# Recognition of a KGK family protein by a minibinder

The target was a KGK family protein, or possibly one domain of it, from cyanobacteria of the order Nostocales. Its site comprised an exposed strand and the loops around it, and the binder was a miniprotein of 63 residues.

Target sequence: MEFLADIEVEVEFVIQHSRNLRNIVVKHFELPGVNFRVTPDSTIGGCLIEALDIPPRANRPDGKPRYDLLNFRLTTKLDCSNFKSGQKVLVEKLQFY

Starting binder: LRVRARDVEAVLEGDTIRFTMADGSTITRPARGYTVTPALVDGRIVLRLRSLETDEVIDIYLD

Backbone model:
Amino acid sequence: MEFLADIEVEVEFVIQHSRNLRNIVVKHFELPGVNFRVTPDSTIGGCLIEALDIPPRANRPDGKPRYDLLNFRLTTKLDCSNFKSGQKVLVEKLQFY
Amino acid sequence: LRVRARDVEAVLEGDTIRFTMADGSTITRPARGYTVTPALVDGRIVLRLRSLETDEVIDIYLD
């Protein structure tokens, strides 16, 4: 069963590419047993999400892998908000399935 | 290269950048084929990766 939902995430890194592409790497709480995808209406902090990219490799302090990262690709052709590390932002209209 | 901004430390180790967060967790990024330099963009500290092959620039904000 598919449904739309919003989640709160915390910004880890902002990555700006010279071709006006921006990646926002965030951490989130895992949702048990569910998958999700970005929709055409999905936003992060009010900015449209173009795609969900592969998150960077990360490890917990004990050395075990982290699975709590997401990597959102934004278009920067709109004047979309400044994101800062540590900022909590809302991701809206993700499709869970 | 070692750069600290707020609670994040970035260290270039060979061909990999390792970011250590305040809680001790780490995030790594390949840097092979890039020069890595600290820079300021509108007063914010970045690690600037410049491709040796294409001259493309990637700024990773440390704040």
């Amino acid at each position: 069963m598919e449904f739309l939902a919003d989640i709160e995430v915390e910004v880890e890194f902002v990555i700006q590419h010279s071709r006006n592409l921006r990646n926002i790497v965030v951490k989130h709480f895992e949702l048990p047993g569910v998958n999700f995808r970005v929709t055409p209406d999905s936003t992060i902090g009010g900015c449209l999400i173009e795609a969900l990219d592969i998150p960077p490799r990360a490890n917990r302090p004990d050395g075990k892998p982290r699975y709590d990262l997401l990597n959102f690709r934004l278009t920067t052709k709109l004047d979309c908000s400044n994101f800062k590390s540590g900022q909590k932002v809302l991701v809206e209209k993700l499709q869970f399935y | 290269l070692r750069v600290r901004a707020r609670d994040v430390e970035a260290v270039l180790e060979g061909d990999t950048i390792r970011f250590t967060m305040a809680d001790g967790s780490t995030i790594t990024r390949p840097a092979r084929g890039y020069t890595v330099t600290p820079a300021l963009v509108d007063g914010r500290i970045v690690l600037r990766l410049r491709s040796l092959e294409t001259d493309e620039v990637i700024d990773i904000y440390l704040d």

All structures and effects described here were predicted, and none was measured. Target residues are always labelled as such; all others belong to the binder.

At the start, binder strand 7 formed backbone hydrogen bonds with target V14, Q16 and S18, while strand 4 paired with target R57 and N59. Several nonpolar binder side chains gathered around target F13. Each design was made from the running best, initially this binder, and compared with it.

## The paired strands and their surroundings

The first design was I27D/R44I. In strand 4, I27 had rested against target F13, P56, A58 and L69; in strand 6, R44 had hydrogen-bonded to the backbone of target F83. Our model estimated that the pair greatly diminished binding, and it found no reliable pose. A carboxylate in a nonpolar patch was probably costly, though neither change was tested alone.

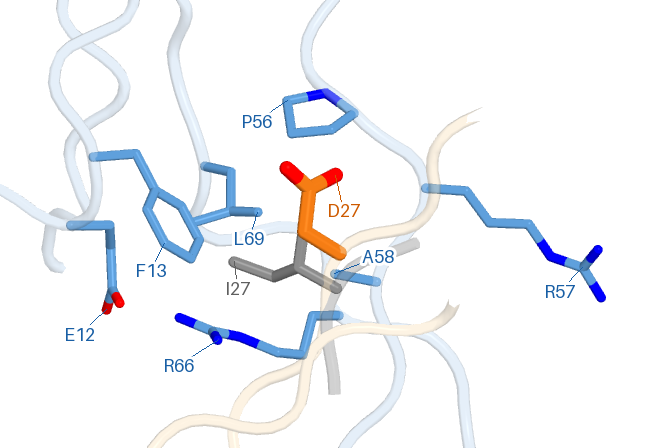
I27D laid onto the earlier pose near target E12, F13, P56, R57, A58, R66 and L69, with the old side chain gray, the new orange and target residues blue. In every panel, a dashed line is a polar contact in that particular model; some don't hold up in repeat predictions, and the text doesn't count them.

D59N/Y61L altered strand 7, where D59 had paired with target Q16, and Y61 had both paired with and leaned on target V14. The variant was predicted to be strongly affinity-lowering, and its placement was uncertain. Backbone bonds need no particular side chain, so losing the aromatic ring was a plausible cause.

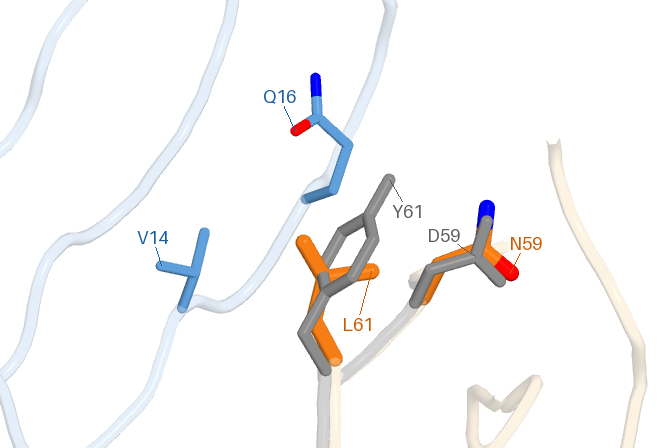
Y61L and D59N with target V14 and Q16.

F19K/L62F replaced F19 in strand 3, which had touched target F13, and a loop leucine with no steady target contact. The modelled hold was far looser, with no dependable pose. Lysine may have disrupted the nonpolar cluster.

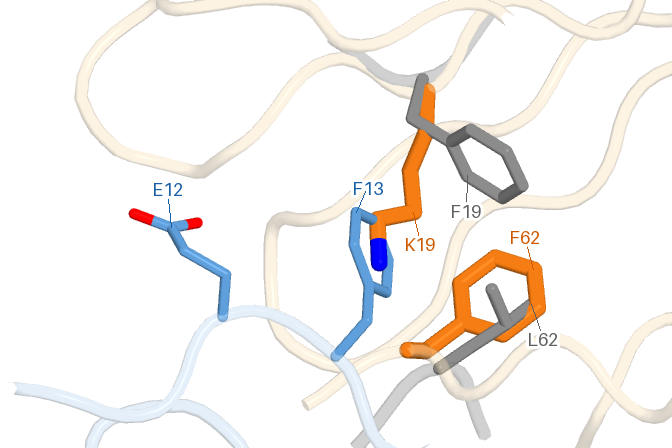
F19K and L62F laid onto the earlier pose near target E12 and F13.

In L40E/V57I, L40 of strand 5 had lacked a lasting target contact, while V57 of strand 7 had bonded through its backbone to target S18. Our model estimated a large loss of binding and could not settle the complex. The contacts did not explain this; the new charge might have disturbed the binder's fold.

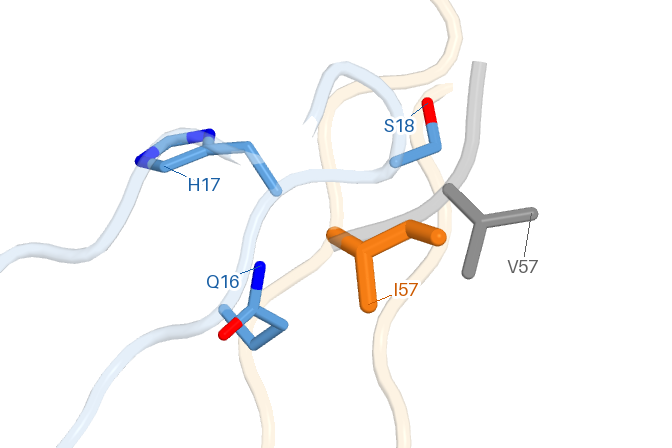
V57I laid onto the earlier pose near target Q16, H17 and S18.

V8M lengthened a loop residue that had sat against target F13. It was predicted to be affinity-lowering. Methionine only grazed target E12, F13 and S85, although R44 gained contact with target K84. The longer, flexible chain probably fitted less well than a branched one.

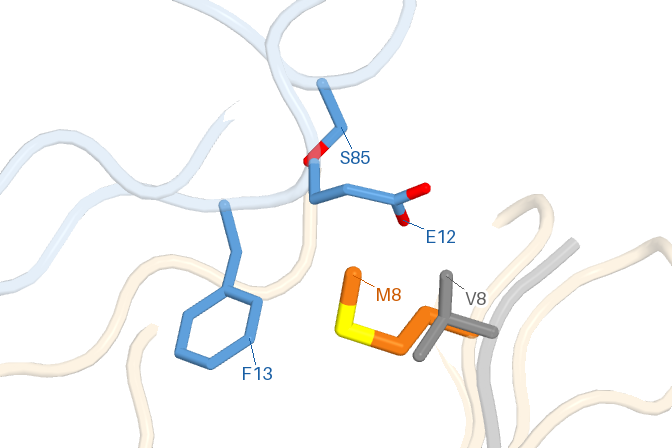
V8M with target E12, F13 and S85.

A22P/I45L changed a loop residue and a strand 6 residue, neither in steady contact with the target. The computed hold was much looser, and no pose was trustworthy. Any explanation probably lay within the binder, where proline could have strained the loop.

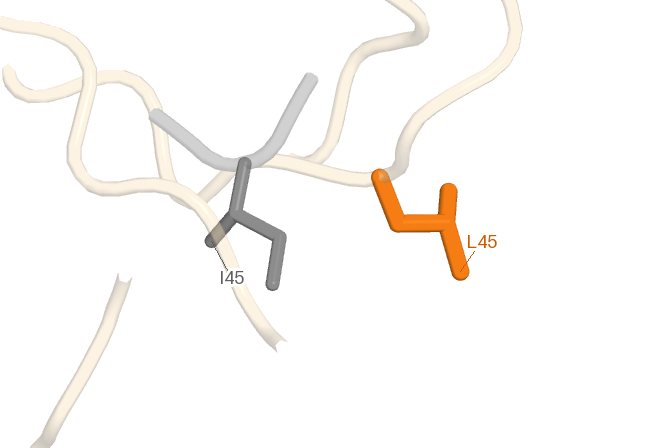
I45L laid onto the earlier pose, with no target residue close enough to draw.

V57S/I60L returned to strand 7, where V57 had paired with target S18 and I60 had nestled against target F13 and I15. Our model estimated sharply diminished binding, without a clear pose. Both changes removed β-branched residues, which favor strands, so pairing and packing may both have suffered.

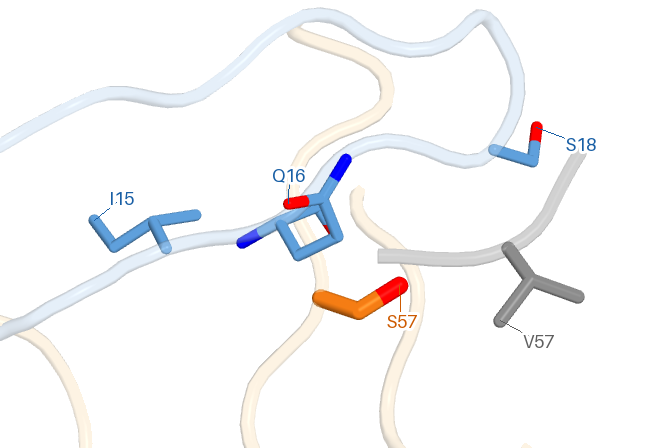
V57S laid onto the earlier pose near target I15, Q16 and S18.

M21N/D59E replaced a strand 3 contact with target F13 and the backbone partner of target Q16. The variant was predicted to lower affinity. E59 kept its pairing, but N21 merely brushed target E12 and R66, and V57 lost one bond to target S18. Reduced nonpolar packing was one possible cause.

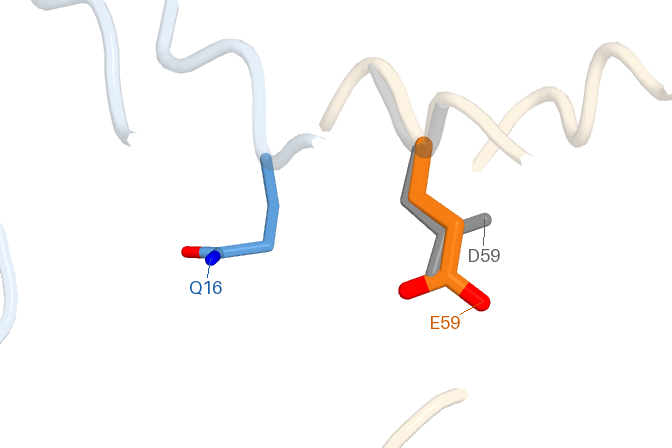
D59E with target Q16.

## The target's loops and the rim of the site

In S25H/R44W, S25 of strand 4 had lain against target R60 and P61 and hydrogen-bonded to target R66, while R44 had bonded to target F83. The predicted hold was far looser, leaving the pose unresolved. Either bulky ring might have crowded its neighbors.

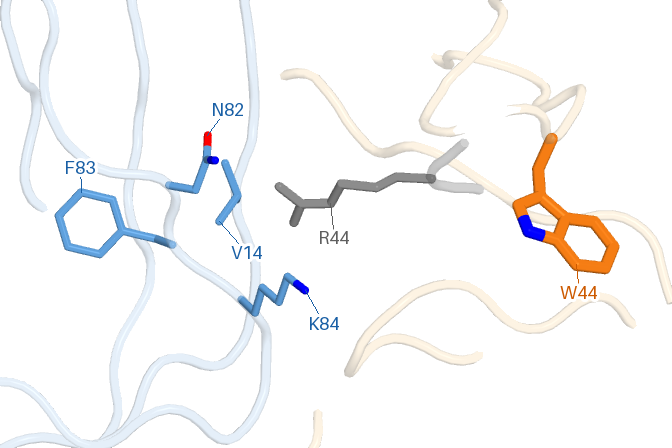
R44W laid onto the earlier pose near target V14, N82, F83 and K84.

V8I/R29I changed the valine beside target F13 and a strand 4 arginine that had skimmed target I15. Our model estimated that the pair boosted binding, and it became the running best. The new contacts were light: I8 with target F13 and S85, and I29 with target I15 and P56. Branched nonpolar chains may have suited this surface, but neither change could be credited separately.

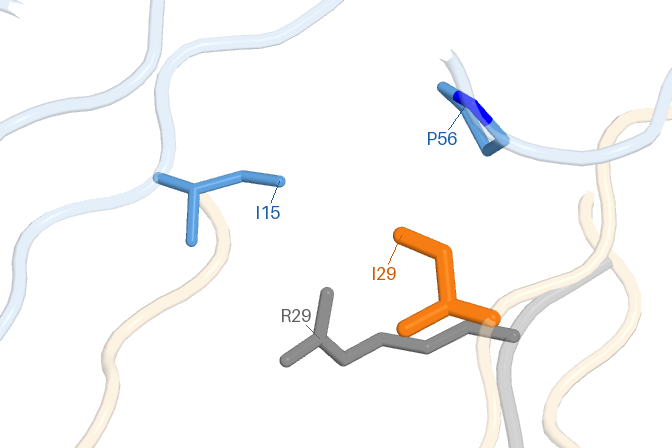
R29I with target I15 and P56.

S25D/V57A replaced the serine beside target R60, P61 and R66 and the valine paired with target S18. The variant was predicted to be strongly affinity-lowering. A57 kept its pairing, and salt bridges formed from D25 to target R66 and from D23 to target K27. However, D25 no longer touched target R60 and P61, and M21 shifted from target F13 to target E12. Poorer loop fit, or alanine's weaker strand preference, may have outweighed the bridges.

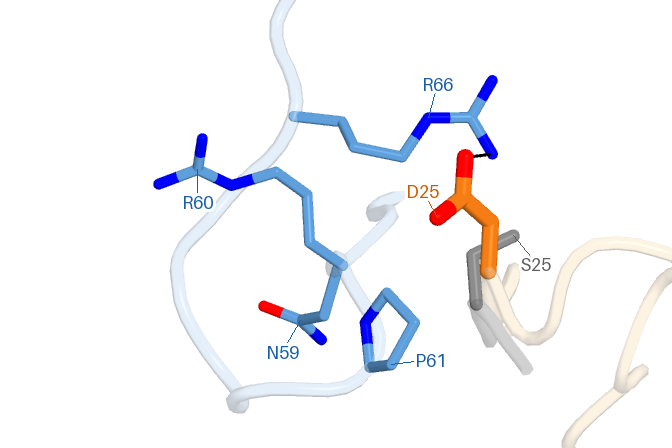
S25D with target N59, R60, P61 and R66.

V57E changed only the partner of target S18. It left the modelled hold about as it was and was not kept. The backbone bond survived, and M21 again moved from target F13 to target E12. Position 57 apparently did not require branching, which cast suspicion on the companion changes in earlier designs.

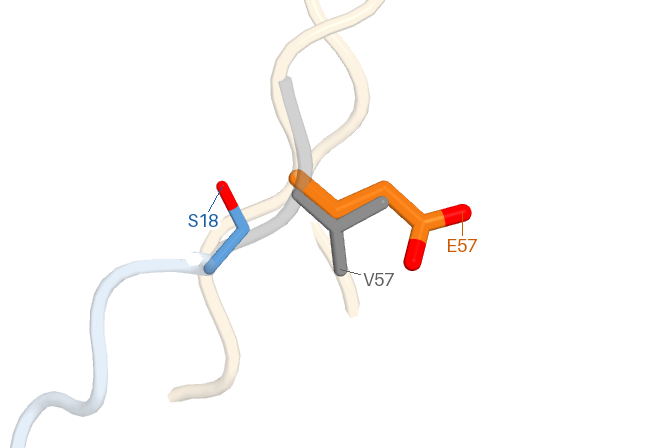
V57E with target S18.

D7R reversed the charge of a loop residue with no stable target contact. Our model estimated that it strengthened binding, and it joined the running best. R7 formed a salt bridge with target E10 and lay against target S85, making hydrogen bonds that included one to its backbone. These probably explained the gain, since the accompanying shift of M21 to target E12 had also occurred without benefit.

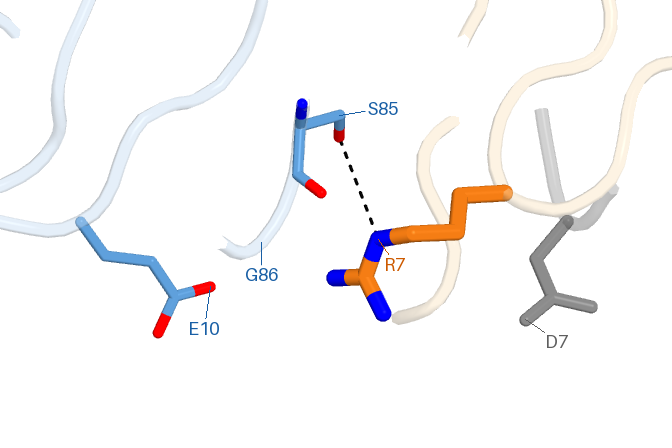
D7R with target E10, S85 and G86.

V41L enlarged a strand 5 residue that had made no lasting target contact. It was predicted to be roughly affinity-preserving and was not carried forward. L41 reached target Q16 and I29 settled against target P56, but F19 lost target F13, so gains and losses may have cancelled.

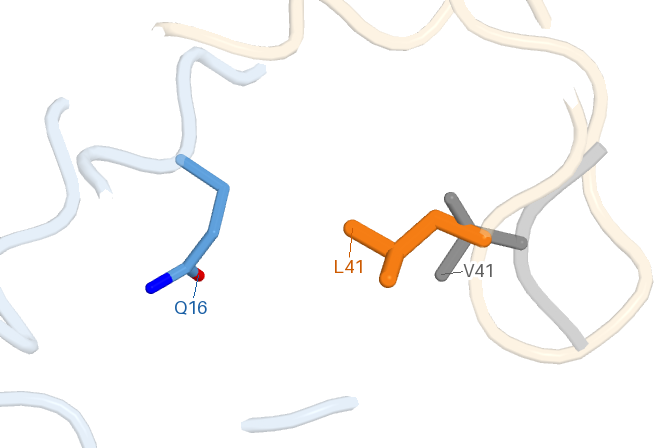
V41L with target Q16.

S25Y replaced the serine that touched target R60, P61 and R66 and hydrogen-bonded to the last. The computed hold was looser than that of the running best. Tyrosine kept the packing but lacked the bond. R7 also lost a bond to target S85, and D23 approached the like-charged target E12, although M21 regained target F13. A small hydroxyl-bearing residue seemed to suit this loop best.

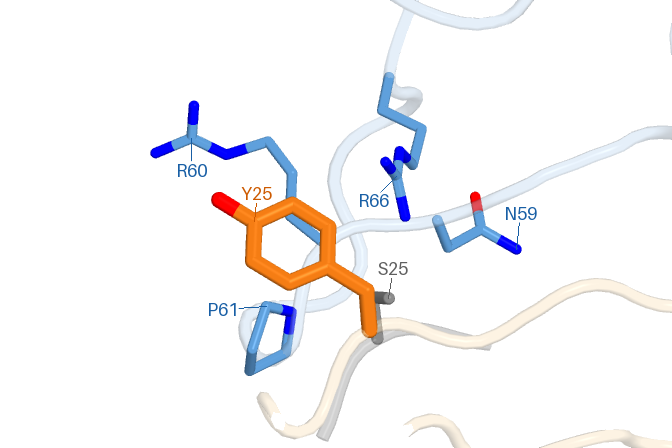
S25Y with target N59, R60, P61 and R66.

R44F/D63N changed the arginine bonded to target F83 and the terminal aspartate, by then only brushing target K84 and S85. Our model estimated that the pair boosted binding, and both were kept. F44 made no steady target contact, while N63 restored a backbone bond with target S85 seen in the starting binder. R6 also bonded to target S85, R7 touched target G86, and Y61 touched target Q16. The binder may have seated better against this loop, though the two changes were not separated.

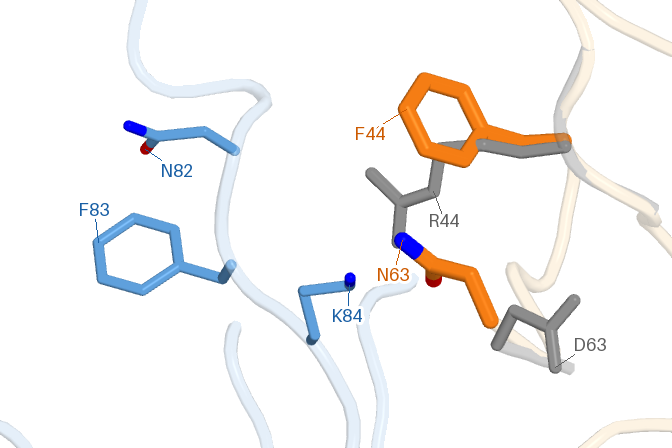
D63N and R44F with target N82, F83 and K84.

## The whole interface

The best design carried D7R/V8I/R29I/R44F/D63N. It was predicted to bind far better than the start, with a confidently modelled interface.

Final binder: LRVRARRIEAVLEGDTIRFTMADGSTITIPARGYTVTPALVDGFIVLRLRSLETDEVIDIYLN

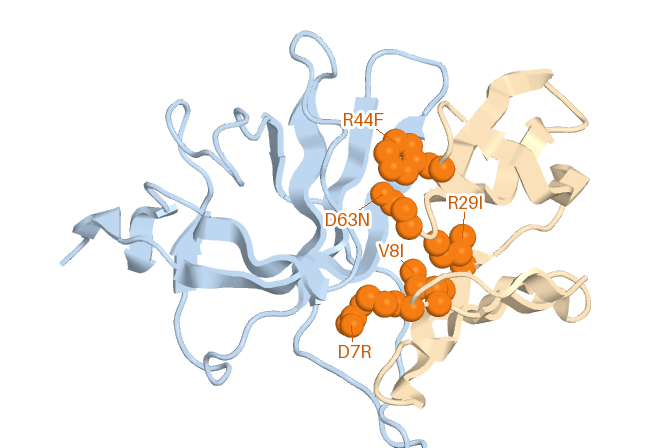
The final complex, with the target pale blue, the binder pale orange and side chains that differ from the start as orange spheres.

The predictions favored a binder that paired its backbone with the target through positions 26 and 28 on one side and 57, 59 and 61 on the other. They favored nonpolar I8, F19, I27, I29 and I60 around target F13, aromatic Y61 over target V14, and small, hydrogen-bonding S25 beside target R66. At the rim, arginine at position 7, reaching target E10 and S85, was the one gain traced to a single change, and N63 added backbone pairing nearby.

The predictions disfavored methionine at position 8 and tyrosine at 25. Paired changes argued, less certainly, against charge in the nonpolar cluster, aspartate or histidine at 25, and leucine at 60 or 61. They also suggested that residues without target contacts were not necessarily safe to change.